# Fitting an antibody to a Cucumis protease inhibitor

How does an antibody cover exposed hydrophobic side chains while accommodating the charges right beside them? That is the problem posed by this site on a protease inhibitor protein from Cucumis, where a phenylalanine and several valines lie among acidic, basic and neutral polar residues.

Target sequence: MAEESAQRKTRWPELVFVNFCTAARIIEKENPDVKAIKILVDSPRIQNFDISRVWVDCNIEERVVKVPSVG

Starting antibody Fv (VH and VL): VH: QVQLVQSGAEVKKPGASVKVSCKASGYTSIVAFIHWVRQAPGQGLEWMGYIFFVDGDTSYHQNFKDRVTMTRDTSISTAYMELSRLRSDDTAVYYCARLHYDRELDEWKIIWGQGTTVTVSS VL: DIVMSQSPSSLSASVGDRVTITCKSSQSLYLSGQGINLLAWYQQKPGKSPKLLIYWASTLQSGVPDRFSGSGSGTDFTLTISSLQPEDFATYYCQQMYNGYTFGQGTKLEIK

Residues are numbered sequentially along each chain, not by an antibody convention. Each design is compared with the baseline, the best variant so far. All structures and outcomes here are computed predictions, not measurements.

## 1. Heavy-chain D55Y

Heavy-chain D55Y ranks far worse than the starting design. This CDR-H2 aspartate hydrogen-bonds to target N19 and T22 and rests against the threonine. With tyrosine, the complex cannot be modelled reliably, so its contacts are unknown. A bulky ring plausibly fits poorly where a short carboxylate accepts hydrogen bonds.

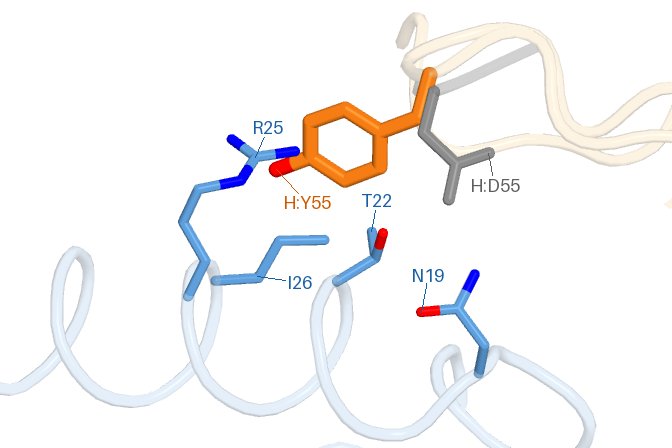
Heavy-chain D55Y is laid onto the earlier design's pose, with the old side chain gray, the new one orange, and target N19, T22, R25 and I26 blue. These views use one predicted model apiece and draw its polar contacts as dashes; the text follows the consensus of the predictions, so the two can differ.

## 2. Light-chain Q34L

With light-chain Q34L, predicted affinity is higher. The CDR-L1 glutamine lies against target K66 and V67 and hydrogen-bonds to the V67 backbone. Leucine instead meets target V16, V65 and K66, while heavy-chain W108 gains contact with target F17. Covering nonpolar surface seems to be worth more here than the lost hydrogen bond. This design becomes the baseline.

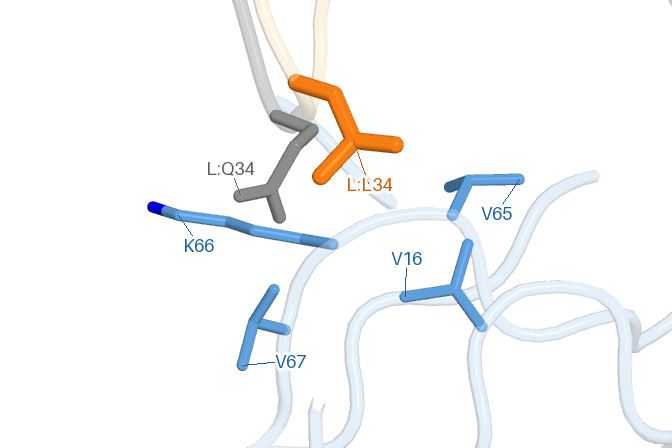
Light-chain Q34L is shown with target V16, V65, K66 and V67.

## 3. Heavy-chain R103Y

The predicted effect of heavy-chain R103Y is strongly negative. In CDR-H3, arginine forms a salt bridge with target E14, although it sits near the like charge of target K9. Tyrosine hydrogen-bonds to both and presses against target P13 and E14, while heavy-chain W108 loses target F17. The new neutral contacts apparently cannot replace the charge pair.

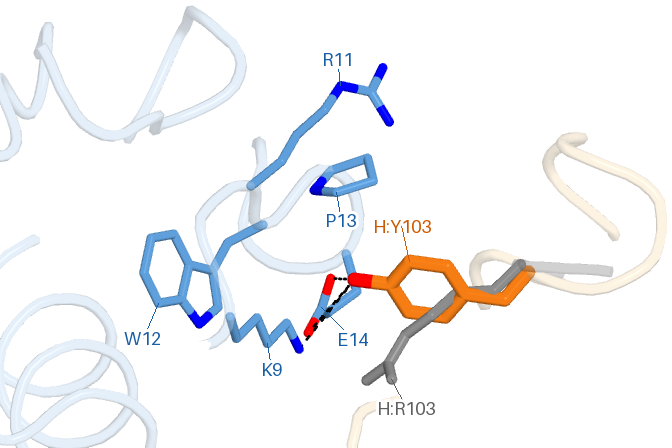
Heavy-chain R103Y appears beside target K9, R11, W12, P13 and E14.

## 4. Heavy-chain F33Y

Heavy-chain F33Y is heavily disfavored by the calculation. The CDR-H1 phenylalanine sits against target F17 and V18, and the tyrosine variant yields no dependable binding geometry. Since the only addition is a hydroxyl, this hydrophobic contact may lack either the room or a partner for a polar group.

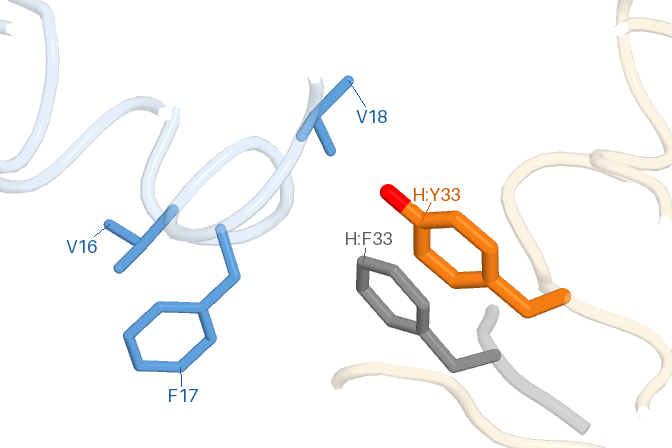
Heavy-chain F33Y is drawn with target V16, F17 and V18.

## 5. Heavy-chain R103Y/W108K

Combining two CDR-H3 substitutions, heavy-chain R103Y/W108K ranks far worse. The arginine's salt bridge to target E14 is removed, along with the tryptophan ring covering target E14 and F17. Where the replacements settle is uncertain. R103Y is already strongly disfavored alone, so this design says little about the lysine itself.

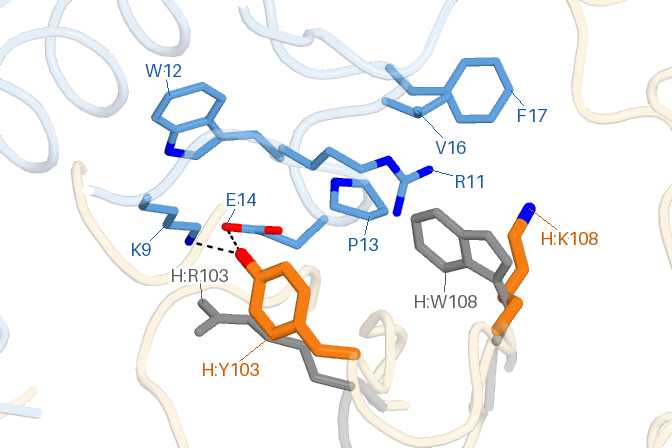
Heavy-chain R103Y/W108K is shown with target residues including K9, E14 and F17.

## 6. Heavy-chain W108R/light-chain L34Q

Predicted affinity is much lower with heavy-chain W108R/light-chain L34Q. The baseline's tryptophan touches target E14 and F17, and its leucine touches target V16, V65 and K66. With both made polar, the antibody has no trustworthy placement. Undoing design 2 probably contributes, but the cost cannot be divided between the substitutions.

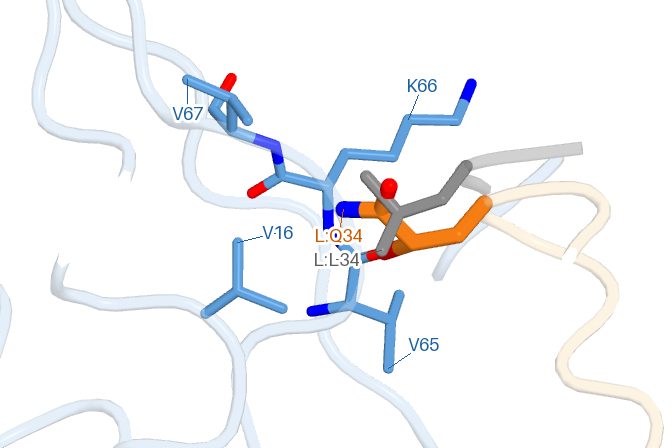
Light-chain L34Q appears with target V16, V65, K66 and V67.

## 7. Heavy-chain F52S

Heavy-chain F52S has a large negative predicted effect. This CDR-H2 ring lies across target V18 and T22, and the serine variant's structure is too uncertain to assign contacts. Serine may be too small and polar to cover the methyl groups of those target residues, at least with the rest of the loop unchanged.

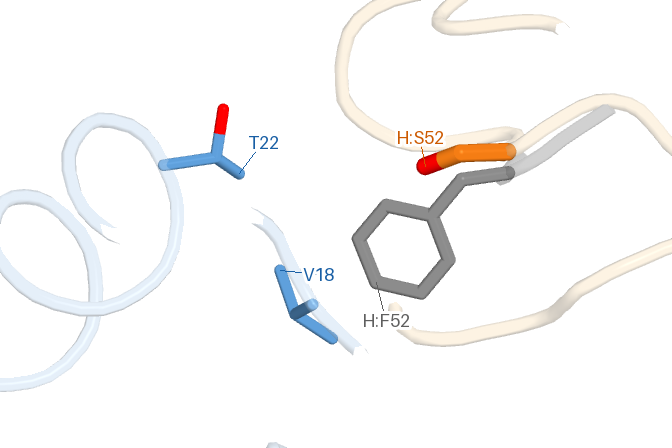
Heavy-chain F52S is laid onto the earlier design's pose beside target V18 and T22.

## 8. Heavy-chain L99F/light-chain N99S

The modelled interface improves with heavy-chain L99F/light-chain N99S. The CDR-H3 leucine makes no consistent target contact, whereas phenylalanine reaches target F17. In CDR-L3, neither asparagine nor serine steadily engages the target. The new aromatic contact is the likelier explanation, though neither substitution is tested alone. Both are carried into the new baseline.

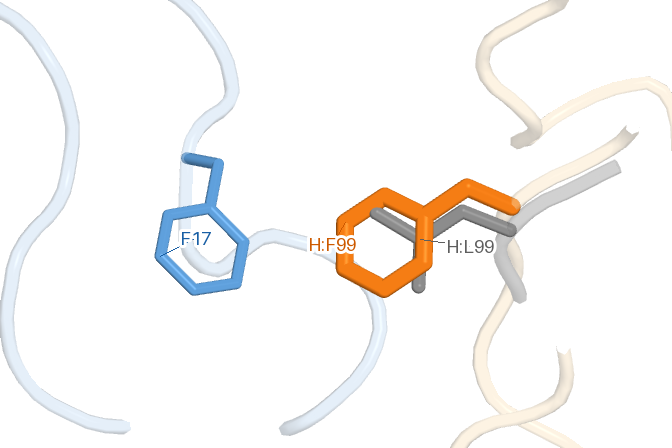
Heavy-chain L99F is shown next to target F17.

## 9. Light-chain L34Y

Light-chain L34Y ranks worse. In the current baseline, leucine contacts target V16 and K66. Tyrosine keeps V16, exchanges K66 for target V67, and forms a backbone-to-backbone hydrogen bond with target V65. That bond does not involve the new side chain, and a compact aliphatic group may simply fit this valine-rich patch better.

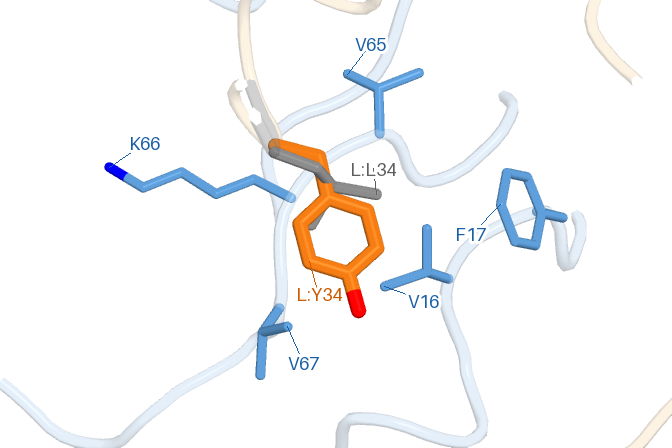
Light-chain L34Y is drawn among target V16, F17, V65, K66 and V67.

## 10. Light-chain I36E

Light-chain I36E is favored by the calculation and joins the baseline. Neither isoleucine nor glutamate at this CDR-L1 position holds a steady contact with the target, so direct contacts do not explain the gain. Longer-range electrostatics or an effect on the loop's shape are possibilities only.

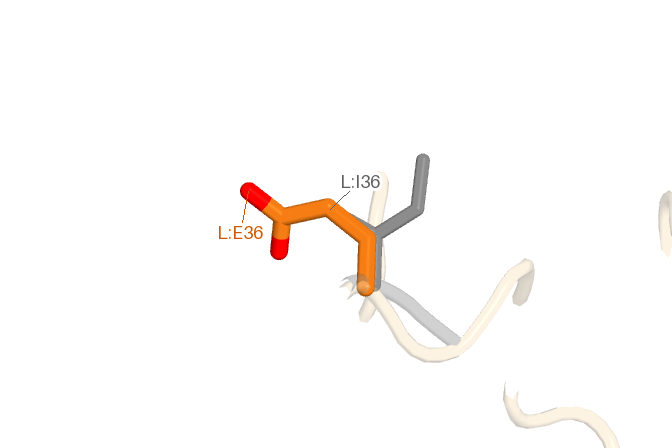
Light-chain I36E is shown with no target residue close enough to draw.

## 11. Light-chain L34E

Light-chain L34E lowers predicted affinity. Leucine's contact with target V16 disappears. Glutamate instead lies along target K66 and hydrogen-bonds to the target V67 backbone, while its own backbone bonds to that of target V65. As with glutamine, polar contacts here appear a poor trade for leucine's hydrophobic fit, even with a lysine nearby.

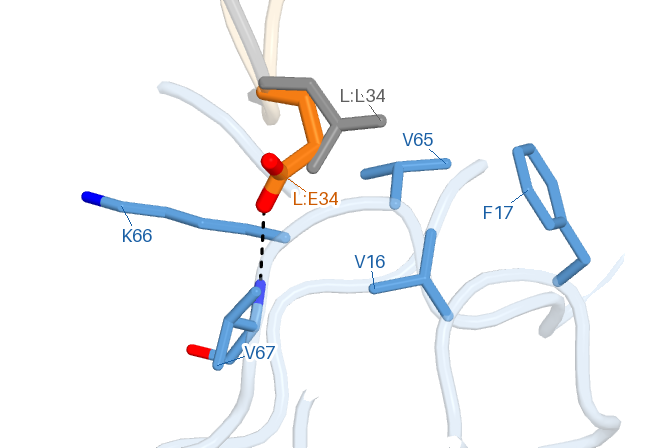
Light-chain L34E appears with target V16, F17, V65, K66 and V67.

## 12. Heavy-chain Y101R

With heavy-chain Y101R, the modelled interface deteriorates. Both side chains at this CDR-H3 position rest on target P13 and E14, but in the variant heavy-chain R103 loses its hydrogen bond to the target R11 backbone. The new arginine gains no salt bridge. A flat ring may suit the proline better, and an extra positive charge may disturb the nearby arginine.

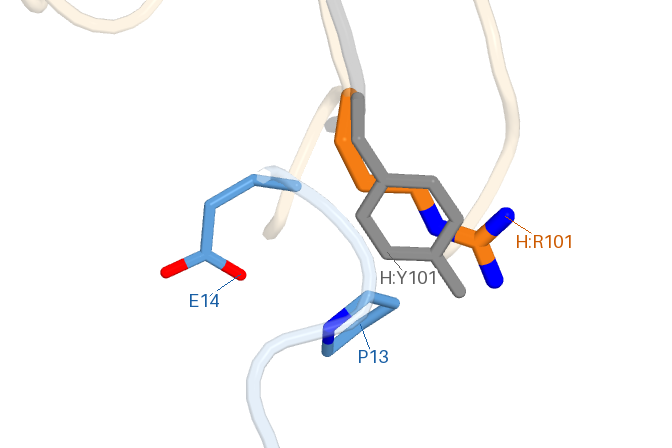
Heavy-chain Y101R is shown beside target P13 and E14.

## 13. Heavy-chain W108N

Heavy-chain W108N ranks far below the baseline. Tryptophan spans target E14 and F17, while asparagine keeps no stable contact. Heavy-chain F99 also loses target F17, although light-chain L31 picks it up. This single substitution isolates the tryptophan's importance, and suggests that its large ring both covers the target and supports neighboring contacts.

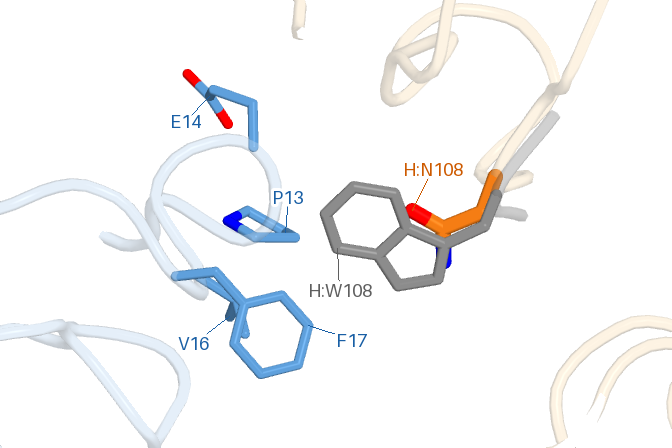
Heavy-chain W108N is drawn with target P13, E14, V16 and F17.

## 14. Light-chain L31F/S32G

For light-chain L31F/S32G, the predicted effect is strongly negative. In CDR-L1, phenylalanine retains leucine's contact with target V65 and adds target V16 and F17, but glycine gives up serine's hydrogen bond to target D42. The lost bond, a looser loop or crowding by the ring could each be responsible. Touching more hydrophobic residues does not ensure a better rank.

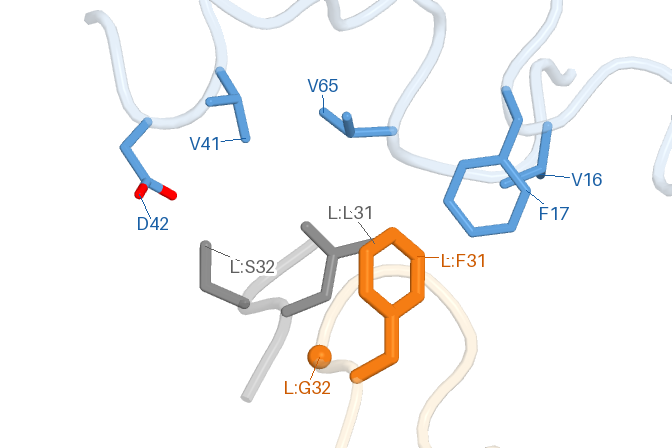
Light-chain L31F/S32G appears with target V16, F17, V41, D42 and V65.

## 15. Heavy-chain Y50Q

Heavy-chain Y50Q leaves predicted affinity about the same and is not kept. The CDR-H2 tyrosine hydrogen-bonds to target R63, which glutamine only grazes. Meanwhile, heavy-chain W108 gains contact with target V16. Either the hydrogen bond contributes little or the added packing offsets its loss.

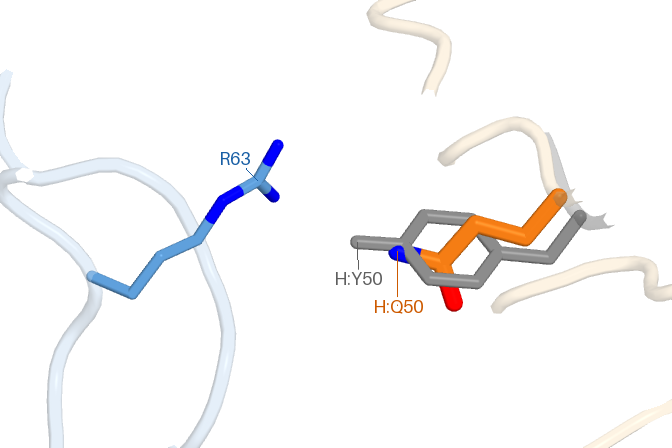
Heavy-chain Y50Q is shown next to target R63.

## 16. Heavy-chain F52T/D57R

Heavy-chain F52T/D57R ranks roughly level with the baseline, which stays in place. Threonine loses the ring's contacts with target V18 and T22. Arginine trades aspartate's salt bridge with target R63 for packing and hydrogen bonding at target N19. Elsewhere, heavy-chain V31 gains target L15 and heavy-chain W108 gains target V16, while heavy-chain V54 loses target I26 and heavy-chain D55 loses its bond to target N19.

Set against design 7, this shows that the ring is dispensable in some contexts. Threonine's methyl group, the arginine or the changed baseline might compensate.

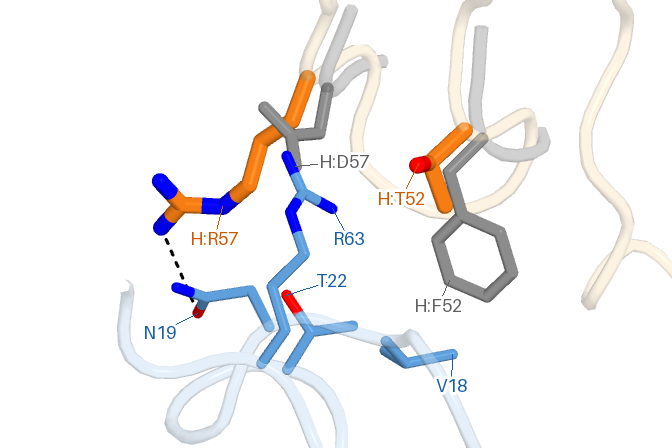
Heavy-chain F52T/D57R is drawn with target V18, N19, T22 and R63.

## 17. Heavy-chain S29F/R103T

The calculation disfavors heavy-chain S29F/R103T. Position 29 in CDR-H1 has no persistent target contact before or after. Threonine still touches target E14 but lacks arginine's salt bridge and its bond to the target R11 backbone. Heavy-chain V54 loses target T22 and I26, while heavy-chain W108 gains target V16. The missing charge pair is a plausible cause, consistent with design 3, though S29F may contribute.

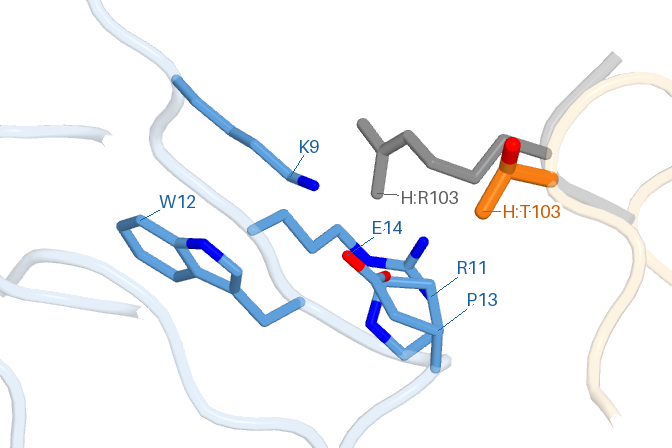
Heavy-chain R103T appears beside target K9, R11, W12, P13 and E14.

## 18. Heavy-chain A32D

Predicted affinity is lower with heavy-chain A32D. Neither residue at this CDR-H1 position steadily contacts the target, yet heavy-chain V54 loses its packing against target T22 and I26. Replacing a small methyl group with a charged side chain may shift the neighboring loop.

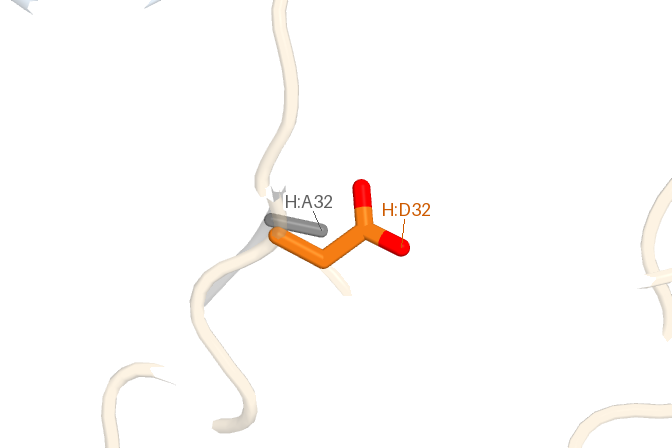
Heavy-chain A32D is shown with no target residue near enough to draw.

## What the predictions favor

The best variant overall is design 10, carrying heavy-chain L99F and light-chain Q34L/I36E/N99S. It ranks far better than the start, and its interface is predicted with confidence.

Final sequence: VH: QVQLVQSGAEVKKPGASVKVSCKASGYTSIVAFIHWVRQAPGQGLEWMGYIFFVDGDTSYHQNFKDRVTMTRDTSISTAYMELSRLRSDDTAVYYCARFHYDRELDEWKIIWGQGTTVTVSS VL: DIVMSQSPSSLSASVGDRVTITCKSSQSLYLSGLGENLLAWYQQKPGKSPKLLIYWASTLQSGVPDRFSGSGSGTDFTLTISSLQPEDFATYYCQQMYSGYTFGQGTKLEIK

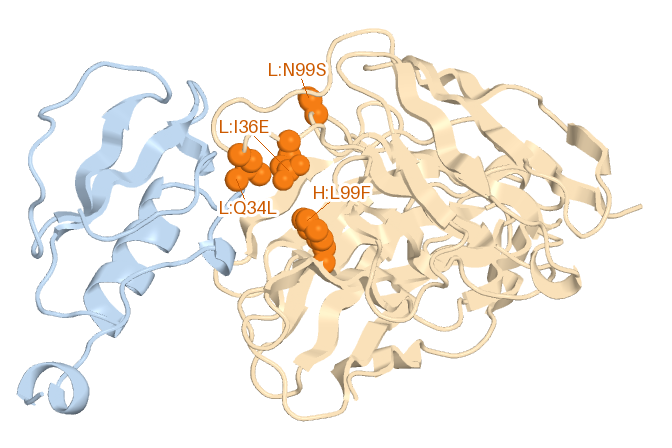
The whole final complex shows the target in pale blue, the antibody in pale orange, and side chains that differ from the start as orange spheres.

The predictions favor a hydrophobic enclosure around target F17, built from heavy-chain F33, F99 and W108 with light-chain L38 and W56. Beside it, target V16 is best served by leucine at light-chain position 34, ahead of glutamine, glutamate or tyrosine. Light-chain L31 and S32 are favored as a pair, meeting target V65 and D42.

Around that center, they favor arginine at heavy-chain 103 to pair with target E14, tyrosine at heavy-chain 101 against target P13, and a short hydrogen-bond acceptor at heavy-chain 55 for target N19 and T22. Glutamate at light-chain 36 is preferred without an evident contact. There is some latitude at heavy-chain 50, and at heavy-chain 52 and 57 when changed together.

The calculations argue against adding a hydroxyl at heavy-chain 33, replacing the heavy-chain 108 ring with a polar group, introducing serine alone at heavy-chain 52, or placing aspartate at heavy-chain 32. They also disfavor trading the salt bridge to target E14 for neutral contacts, however extensive those look.